# A helical minibinder against a Xenopus crystallin domain

The starting design is a 74-residue helical minibinder that rests mainly on the loops of its target, a Xenopus beta/gamma crystallin 'Greek key' domain-containing protein.

Target sequence: MSTIELFEFRDMHGDSVSLSADSPDLSLVGFLKRAQSLRVFGEPWIAFTDLRYKGHFVVYKEGSYNSIPSVSRLISSLRIVKGGLYEPKITLYEQANYGGRAQVLQKDADSLKPYGLYKLISSHKVEKGAWVIYEGEFYTGNTMVTIAGDTTADYGKTGWCYKASSVKSIEAIDTYLTVGQS

Starting binder: SLEERVEGMSDKEALEVIKEYLVEKGGDPNSPVLSELAIQYYLHLKLAQEGDDEYLDEVIEDIEEELEEEIARQ

A model of the two together, with the target as the first chain:
């Protein structure tokens, strides 16, 4: 069982809430932008500074975090990385509904041009790990964070058609500041 | 104030200004901790500029305290 426990103050003090499922809006449990420390049991969690898995984010593997630099009093949504971060794998598809050309990636791609899929991806499946899909090359521009078990059948419905340009796997010690995201 | 200095800057420019400020306070420019504190500071400054951050003063004190602890560990 995977849980994250958020604490109101540093050093696991004050009010707390325990979560065992993805949480797109922490106001629903009274903890929006309230946490100053946290504890993770089981699989890693991604903590986001904006609602619905947007904004700057930090990945927390199992452990206790007496302080949470970069996201203290900012955490607004949370996702579990089911299956962990090892051996990341994503399949990118040219057409919606997993059609057309497909490219499997198991490592970062600072540009999709070598694969002939630059700004042409319309759907994807994440088999393992967590990934950031970027609007610009070299990990720039607006982002979409996607994790194992996620499927996105139609980029047209999410406004991502003709945008995806680079893709980066997420590692446990990574922190991300996304430009233009909010 | 630092808030006034970074107003209107791009994210990258503002982060560099804030990192330089923390280095002036004694922070190690090569420390991942310094970079994380700069991000936290910047994001709270942005929220405060939008009228959305009730924690700015608390966060500034916490960042300064954490910086002092990092310096003491060096």

Every structure and binding effect here is computed rather than measured.

The binder's helix 3 lies along target residues Pro69 to Leu74, with Ile39 and Leu43 against the target's His56. In helix 4, Glu58 forms a salt bridge with the target's Arg73, and Glu65 and Glu69 pair with its Arg10. Each design is compared with the template, the best design so far.

## Helix 2 and the loop before helix 4

What does D11E/E66D do? It is predicted to stabilize the complex and becomes the template. The binder's Asp11 only grazes the target's Val179, whereas the longer Glu11 packs against Leu177. At position 66, a fleeting contact becomes a salt bridge with the target's Arg10. Either gain could outweigh the backbone hydrogen bond that the binder's Gln40 loses.

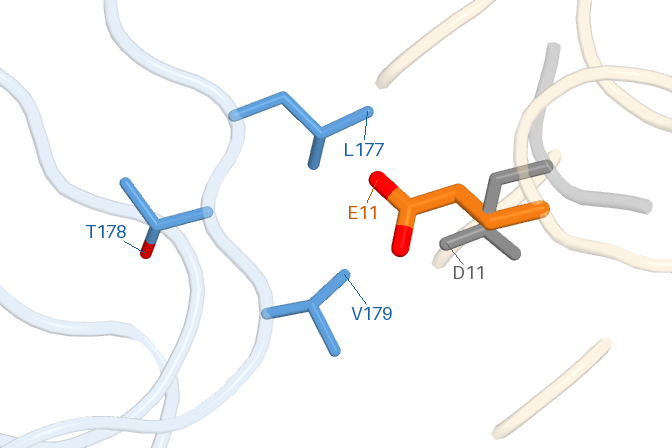
D11E beside the target's Leu177, Thr178 and Val179, with the old side chain gray, the new one orange and target residues blue. Here and below, any dashes link polar atoms that lie close in one sampled model; only those that persist from model to model count as bonds in the text.

How does Y55N fare? It is computed to be highly unfavorable. The binder's Tyr55 rests against the target's Arg73, and with asparagine the model finds no reliable placement for the binder. Lost ring packing may contribute, but without new contacts to inspect, the cause is uncertain.

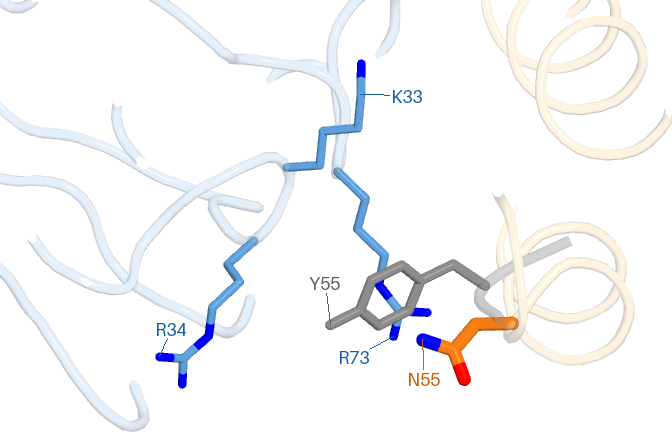
Y55N with the target's Lys33, Arg34 and Arg73.

What about E11K/D62E? This design is much less likely to bind, by the model, and has no dependable pose. One edit reverses the charge beside the target's Leu177, and the other lengthens the binder aspartate that hydrogen-bonds to the target's Gln36. Either could be responsible.

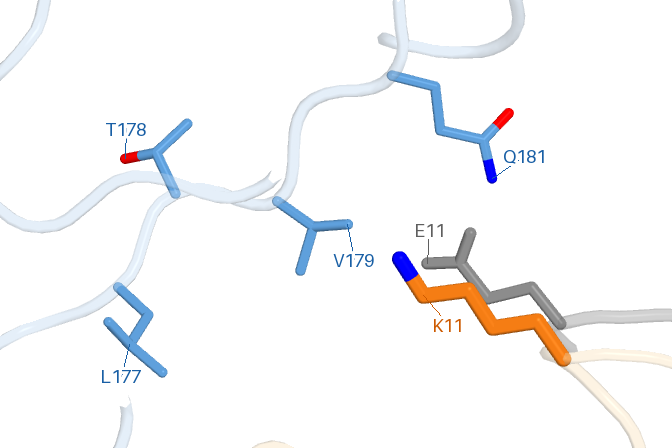
E11K near the target's Leu177, Thr178, Val179 and Gln181.

And E11H/Y55E? The pair is predicted to destabilize the complex severely, leaving its arrangement uncertain. It replaces both the glutamate on the target's Leu177 and the ring on its Arg73. A new acid near that arginine evidently does not guarantee a useful salt bridge.

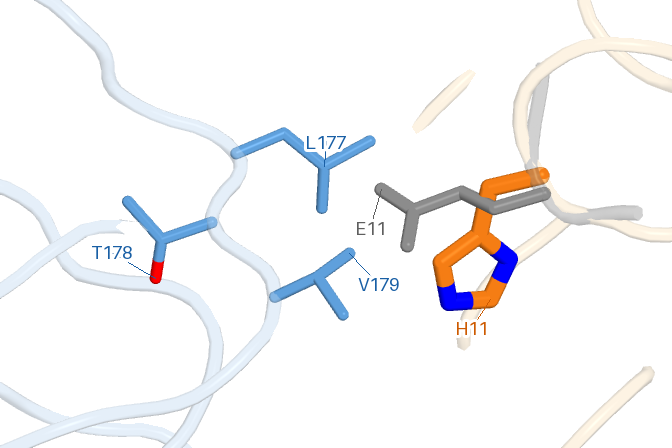
E11H, laid onto the template's pose, with the target's Leu177, Thr178 and Val179.

## The polar contacts of helices 3 and 4

What happens with L37Q/Q40I? The computed effect is strongly unfavorable, and no clear docking emerges. The binder's Leu37 has no steady target contact, but Gln40 lies against the target's Pro69 and Ser70. Isoleucine cannot hydrogen-bond to that loop through its side chain, a possible cause that the paired edit obscures.

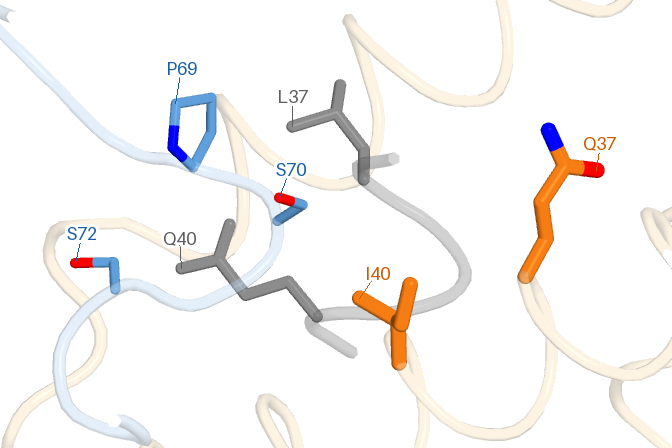
Q40I and L37Q beside the target's Pro69, Ser70 and Ser72.

Where does E11G/E58N lead? By the model, to a design far less likely to bind, with no trustworthy pose. Glycine removes the side chain on the target's Leu177 and tends to loosen helices. Asparagine removes the charge of the binder's Glu58, which in the template pairs with the target's Arg73 and hydrogen-bonds to its Gln36.

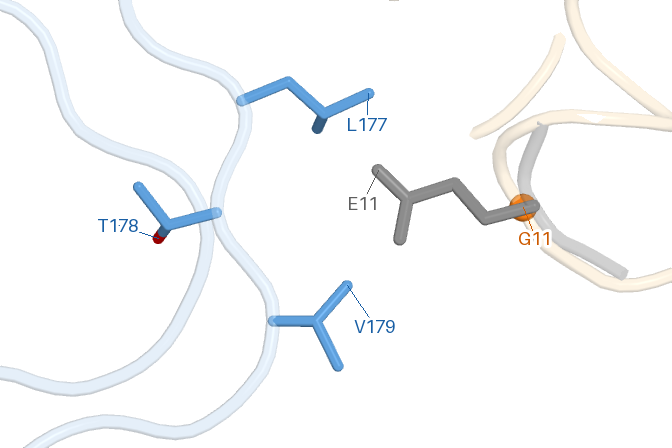
E11G, laid onto the template's pose, with the target's Leu177, Thr178 and Val179.

How does the complex respond to Q40A/E58K? It is predicted to be greatly destabilized, and the binder's position is unresolved. Alanine offers the target's Pro69 and Ser70 less surface than glutamine does, while lysine puts a positive charge where an acid meets the target's Arg73.

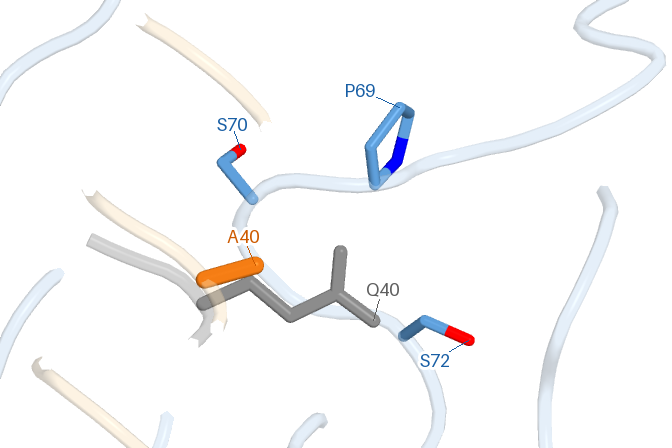
Q40A beside the target's Pro69, Ser70 and Ser72.

What does E58K do alone? It too is computed to be very unfavorable, again without a settled pose, so this edit suffices to account for the previous result. Trading a salt bridge with the target's Arg73 for repulsion is the likely explanation, consistent with the poor showing of the design carrying neutral Asn58.

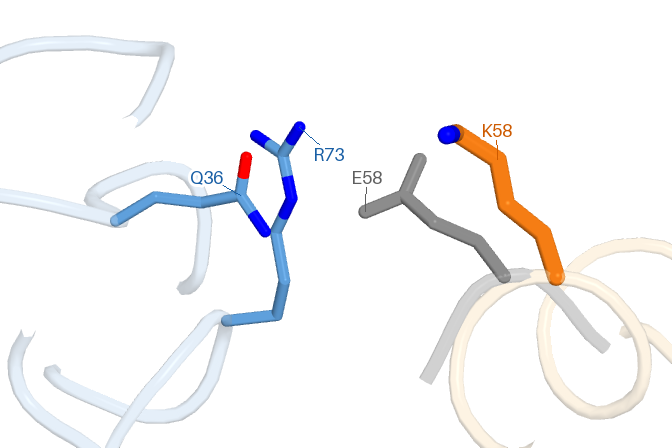
E58K, laid onto the template's pose, with the target's Gln36 and Arg73.

## The face of helix 3

What comes of L15F/L43I? The design is less likely to bind, by the model. The binder's Leu15 and Leu43 both pack against the target's Leu177, and neither replacement does, although Ile43 keeps His56 and Leu74 and adds Thr49. The loss suggests that shape matters even among hydrophobic residues.

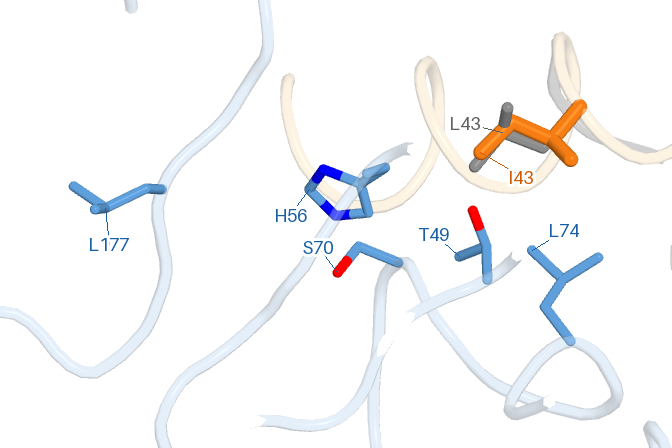
L43I among the target's Thr49, His56, Ser70, Leu74 and Leu177.

What about Q40N? It is predicted to stabilize the complex and is carried forward. In the template, Gln40 merely packs against the target's Pro69 and Ser70. Asn40 keeps that packing and hydrogen-bonds to the backbone of Pro69, Ser70 and Ser72. Being one carbon shorter apparently sets its amide at the right distance from the loop.

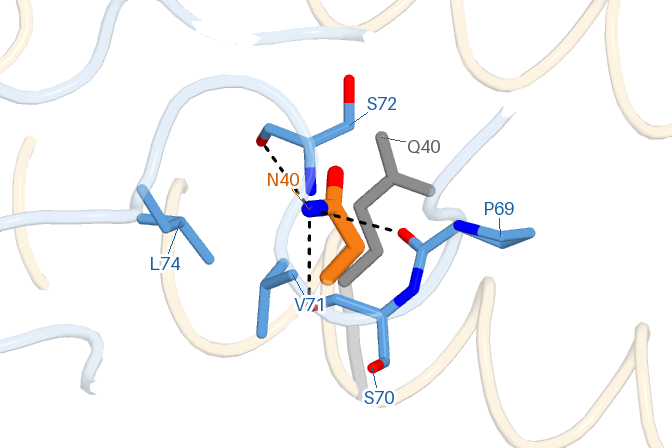
Q40N beside the target's Pro69, Ser70, Val71, Ser72 and Leu74.

How does L43V/D62F compare? It is computed to be far less favorable. Val43 still touches the target's His56 and Leu74, but Phe62 exchanges aspartate's hydrogen bonds to the target's Gln36 and Arg10 for packing on Arg73. The binder's Asn40 and His44 also lose hydrogen bonds to the target backbone, suggesting that helix 3 sits less well.

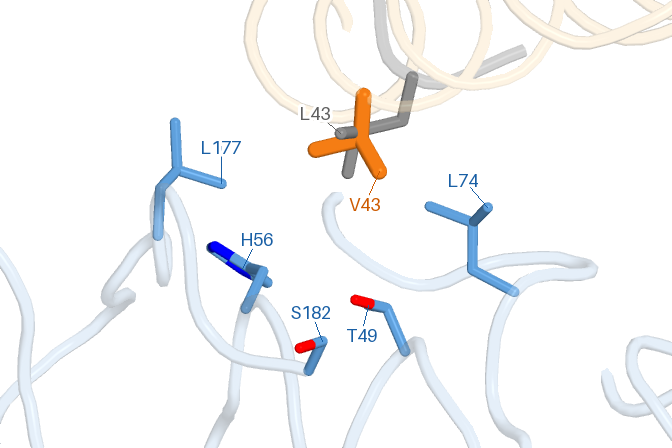
L43V with the target's Thr49, His56, Leu74, Leu177 and Ser182.

And L37V/L43D? A large destabilization is predicted. Position 37 only brushes the target's Pro69 either way. Asp43 still touches the target's Leu74 and replaces packing on His56 with a hydrogen bond, while the binder's Asn40 loses its bond to Pro69. Burying a charge in this hydrophobic contact probably costs more than the new bond repays.

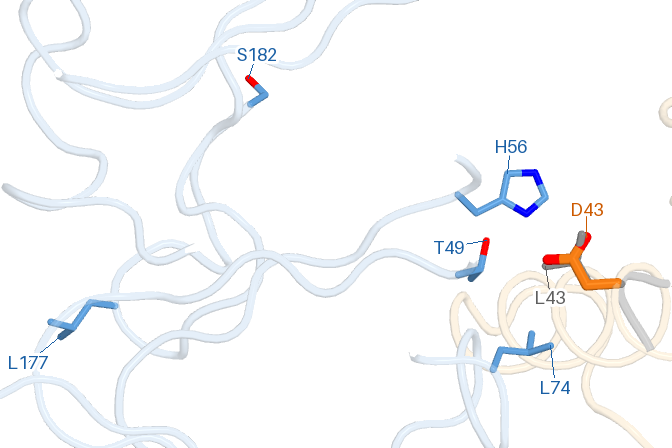
L43D with the target's Thr49, His56, Leu74, Leu177 and Ser182.

What is the effect of N40W/H44W? The model makes binding far less likely and cannot place the binder with confidence. Asn40 and His44 both hydrogen-bond to the target's loop backbone, and two bulky indoles probably cannot reproduce that close fit.

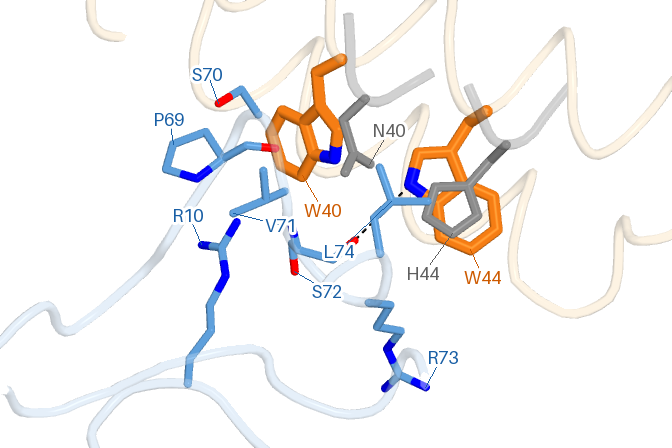
N40W and H44W with the target's Arg10 and Pro69 through Leu74.

What does L37A/I39V do? Predicted stability is essentially unchanged, and the template stays. Ala37 gives up a marginal contact with the target's Pro69, and Val39 keeps the target's Leu177 but loses His56. The binder's Asn40 and Asp62 also lose backbone hydrogen bonds, so not every lost contact carries a visible cost.

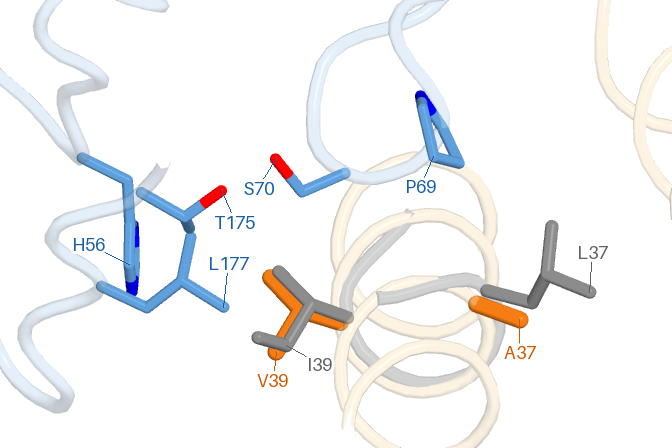
I39V and L37A with the target's His56, Pro69, Ser70, Thr175 and Leu177.

## Helix 4 and the margins of the interface

How does Y55D/D66E fare? It is computed to be favorable and becomes the template. The restored Glu66 keeps the salt bridge with the target's Arg10 and adds packing on Arg10 and Pro69 and a hydrogen bond to Ser67. The binder's Asp62 and Glu69 gain salt bridges with Arg73 and Arg10, respectively. Neither Tyr55 nor Asp55 steadily touches the target here, so the ring is dispensable in this setting, and the earlier Y55N result is no general rule.

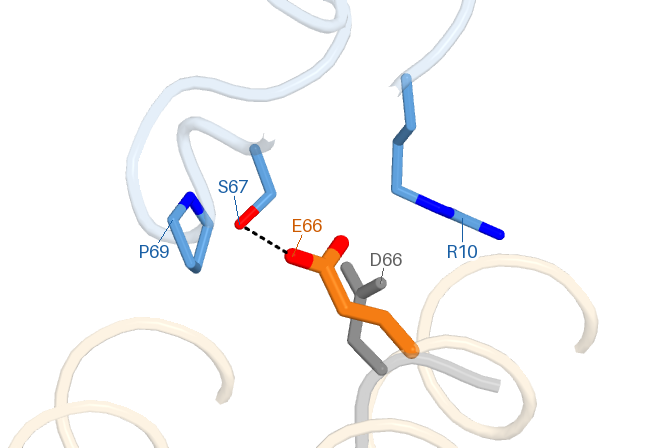
D66E beside the target's Arg10, Ser67 and Pro69.

What about P32Q/D53L? This design is more likely to bind, by the model, and is kept. Neither position holds a target contact before or after, and the binder's His44 simply moves its hydrogen bond from the backbone of the target's Ser72 to that of Arg73. The contacts do not explain the gain.

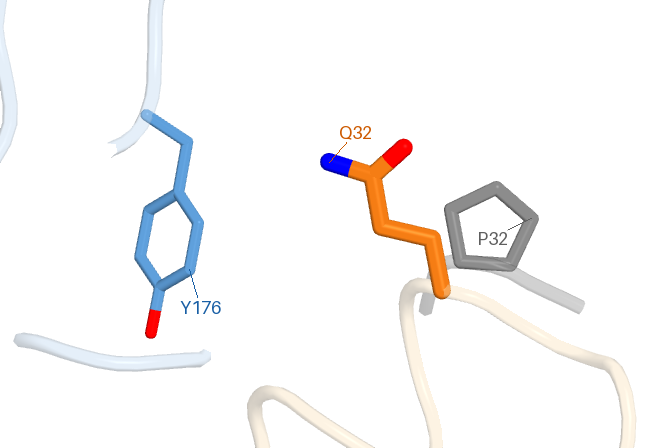
P32Q with the target's Tyr176.

## The interface as a whole

That design is the best overall. It carries D11E/P32Q/Q40N/D53L/Y55D, has a confidently modelled interface, and is predicted to be much more likely to bind than the start.

Final binder: SLEERVEGMSEKEALEVIKEYLVEKGGDPNSQVLSELAINYYLHLKLAQEGDLEDLDEVIEDIEEELEEEIARQ

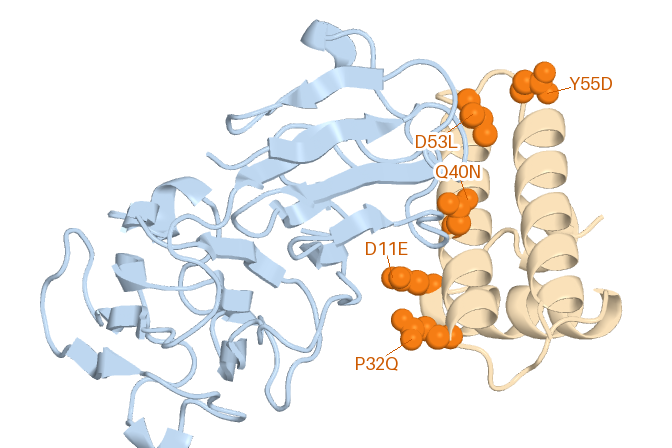
The final complex, with the target pale blue, the binder pale orange and side chains that differ from the start as orange spheres.

What does this target want? The predictions favor a short amide at binder position 40, bonding to the backbone of the target's Pro69 and Ser72, with His44 bonding to that of Arg73. They favor leucine at 43 against the target's His56 and Leu74, although its replacements all come with a second edit. Along helix 4 they favor acids: Asp62 for the target's Arg73, and Glu65, Glu66 and Glu69 for its Arg10. Glu58 is worth keeping too, even though it makes no steady contact in the final pose.

The predictions weigh most clearly against a positive charge at 58. From paired edits, they also discourage large aromatics at 40, 44 and 62, and a charged or beta-branched side chain at 43.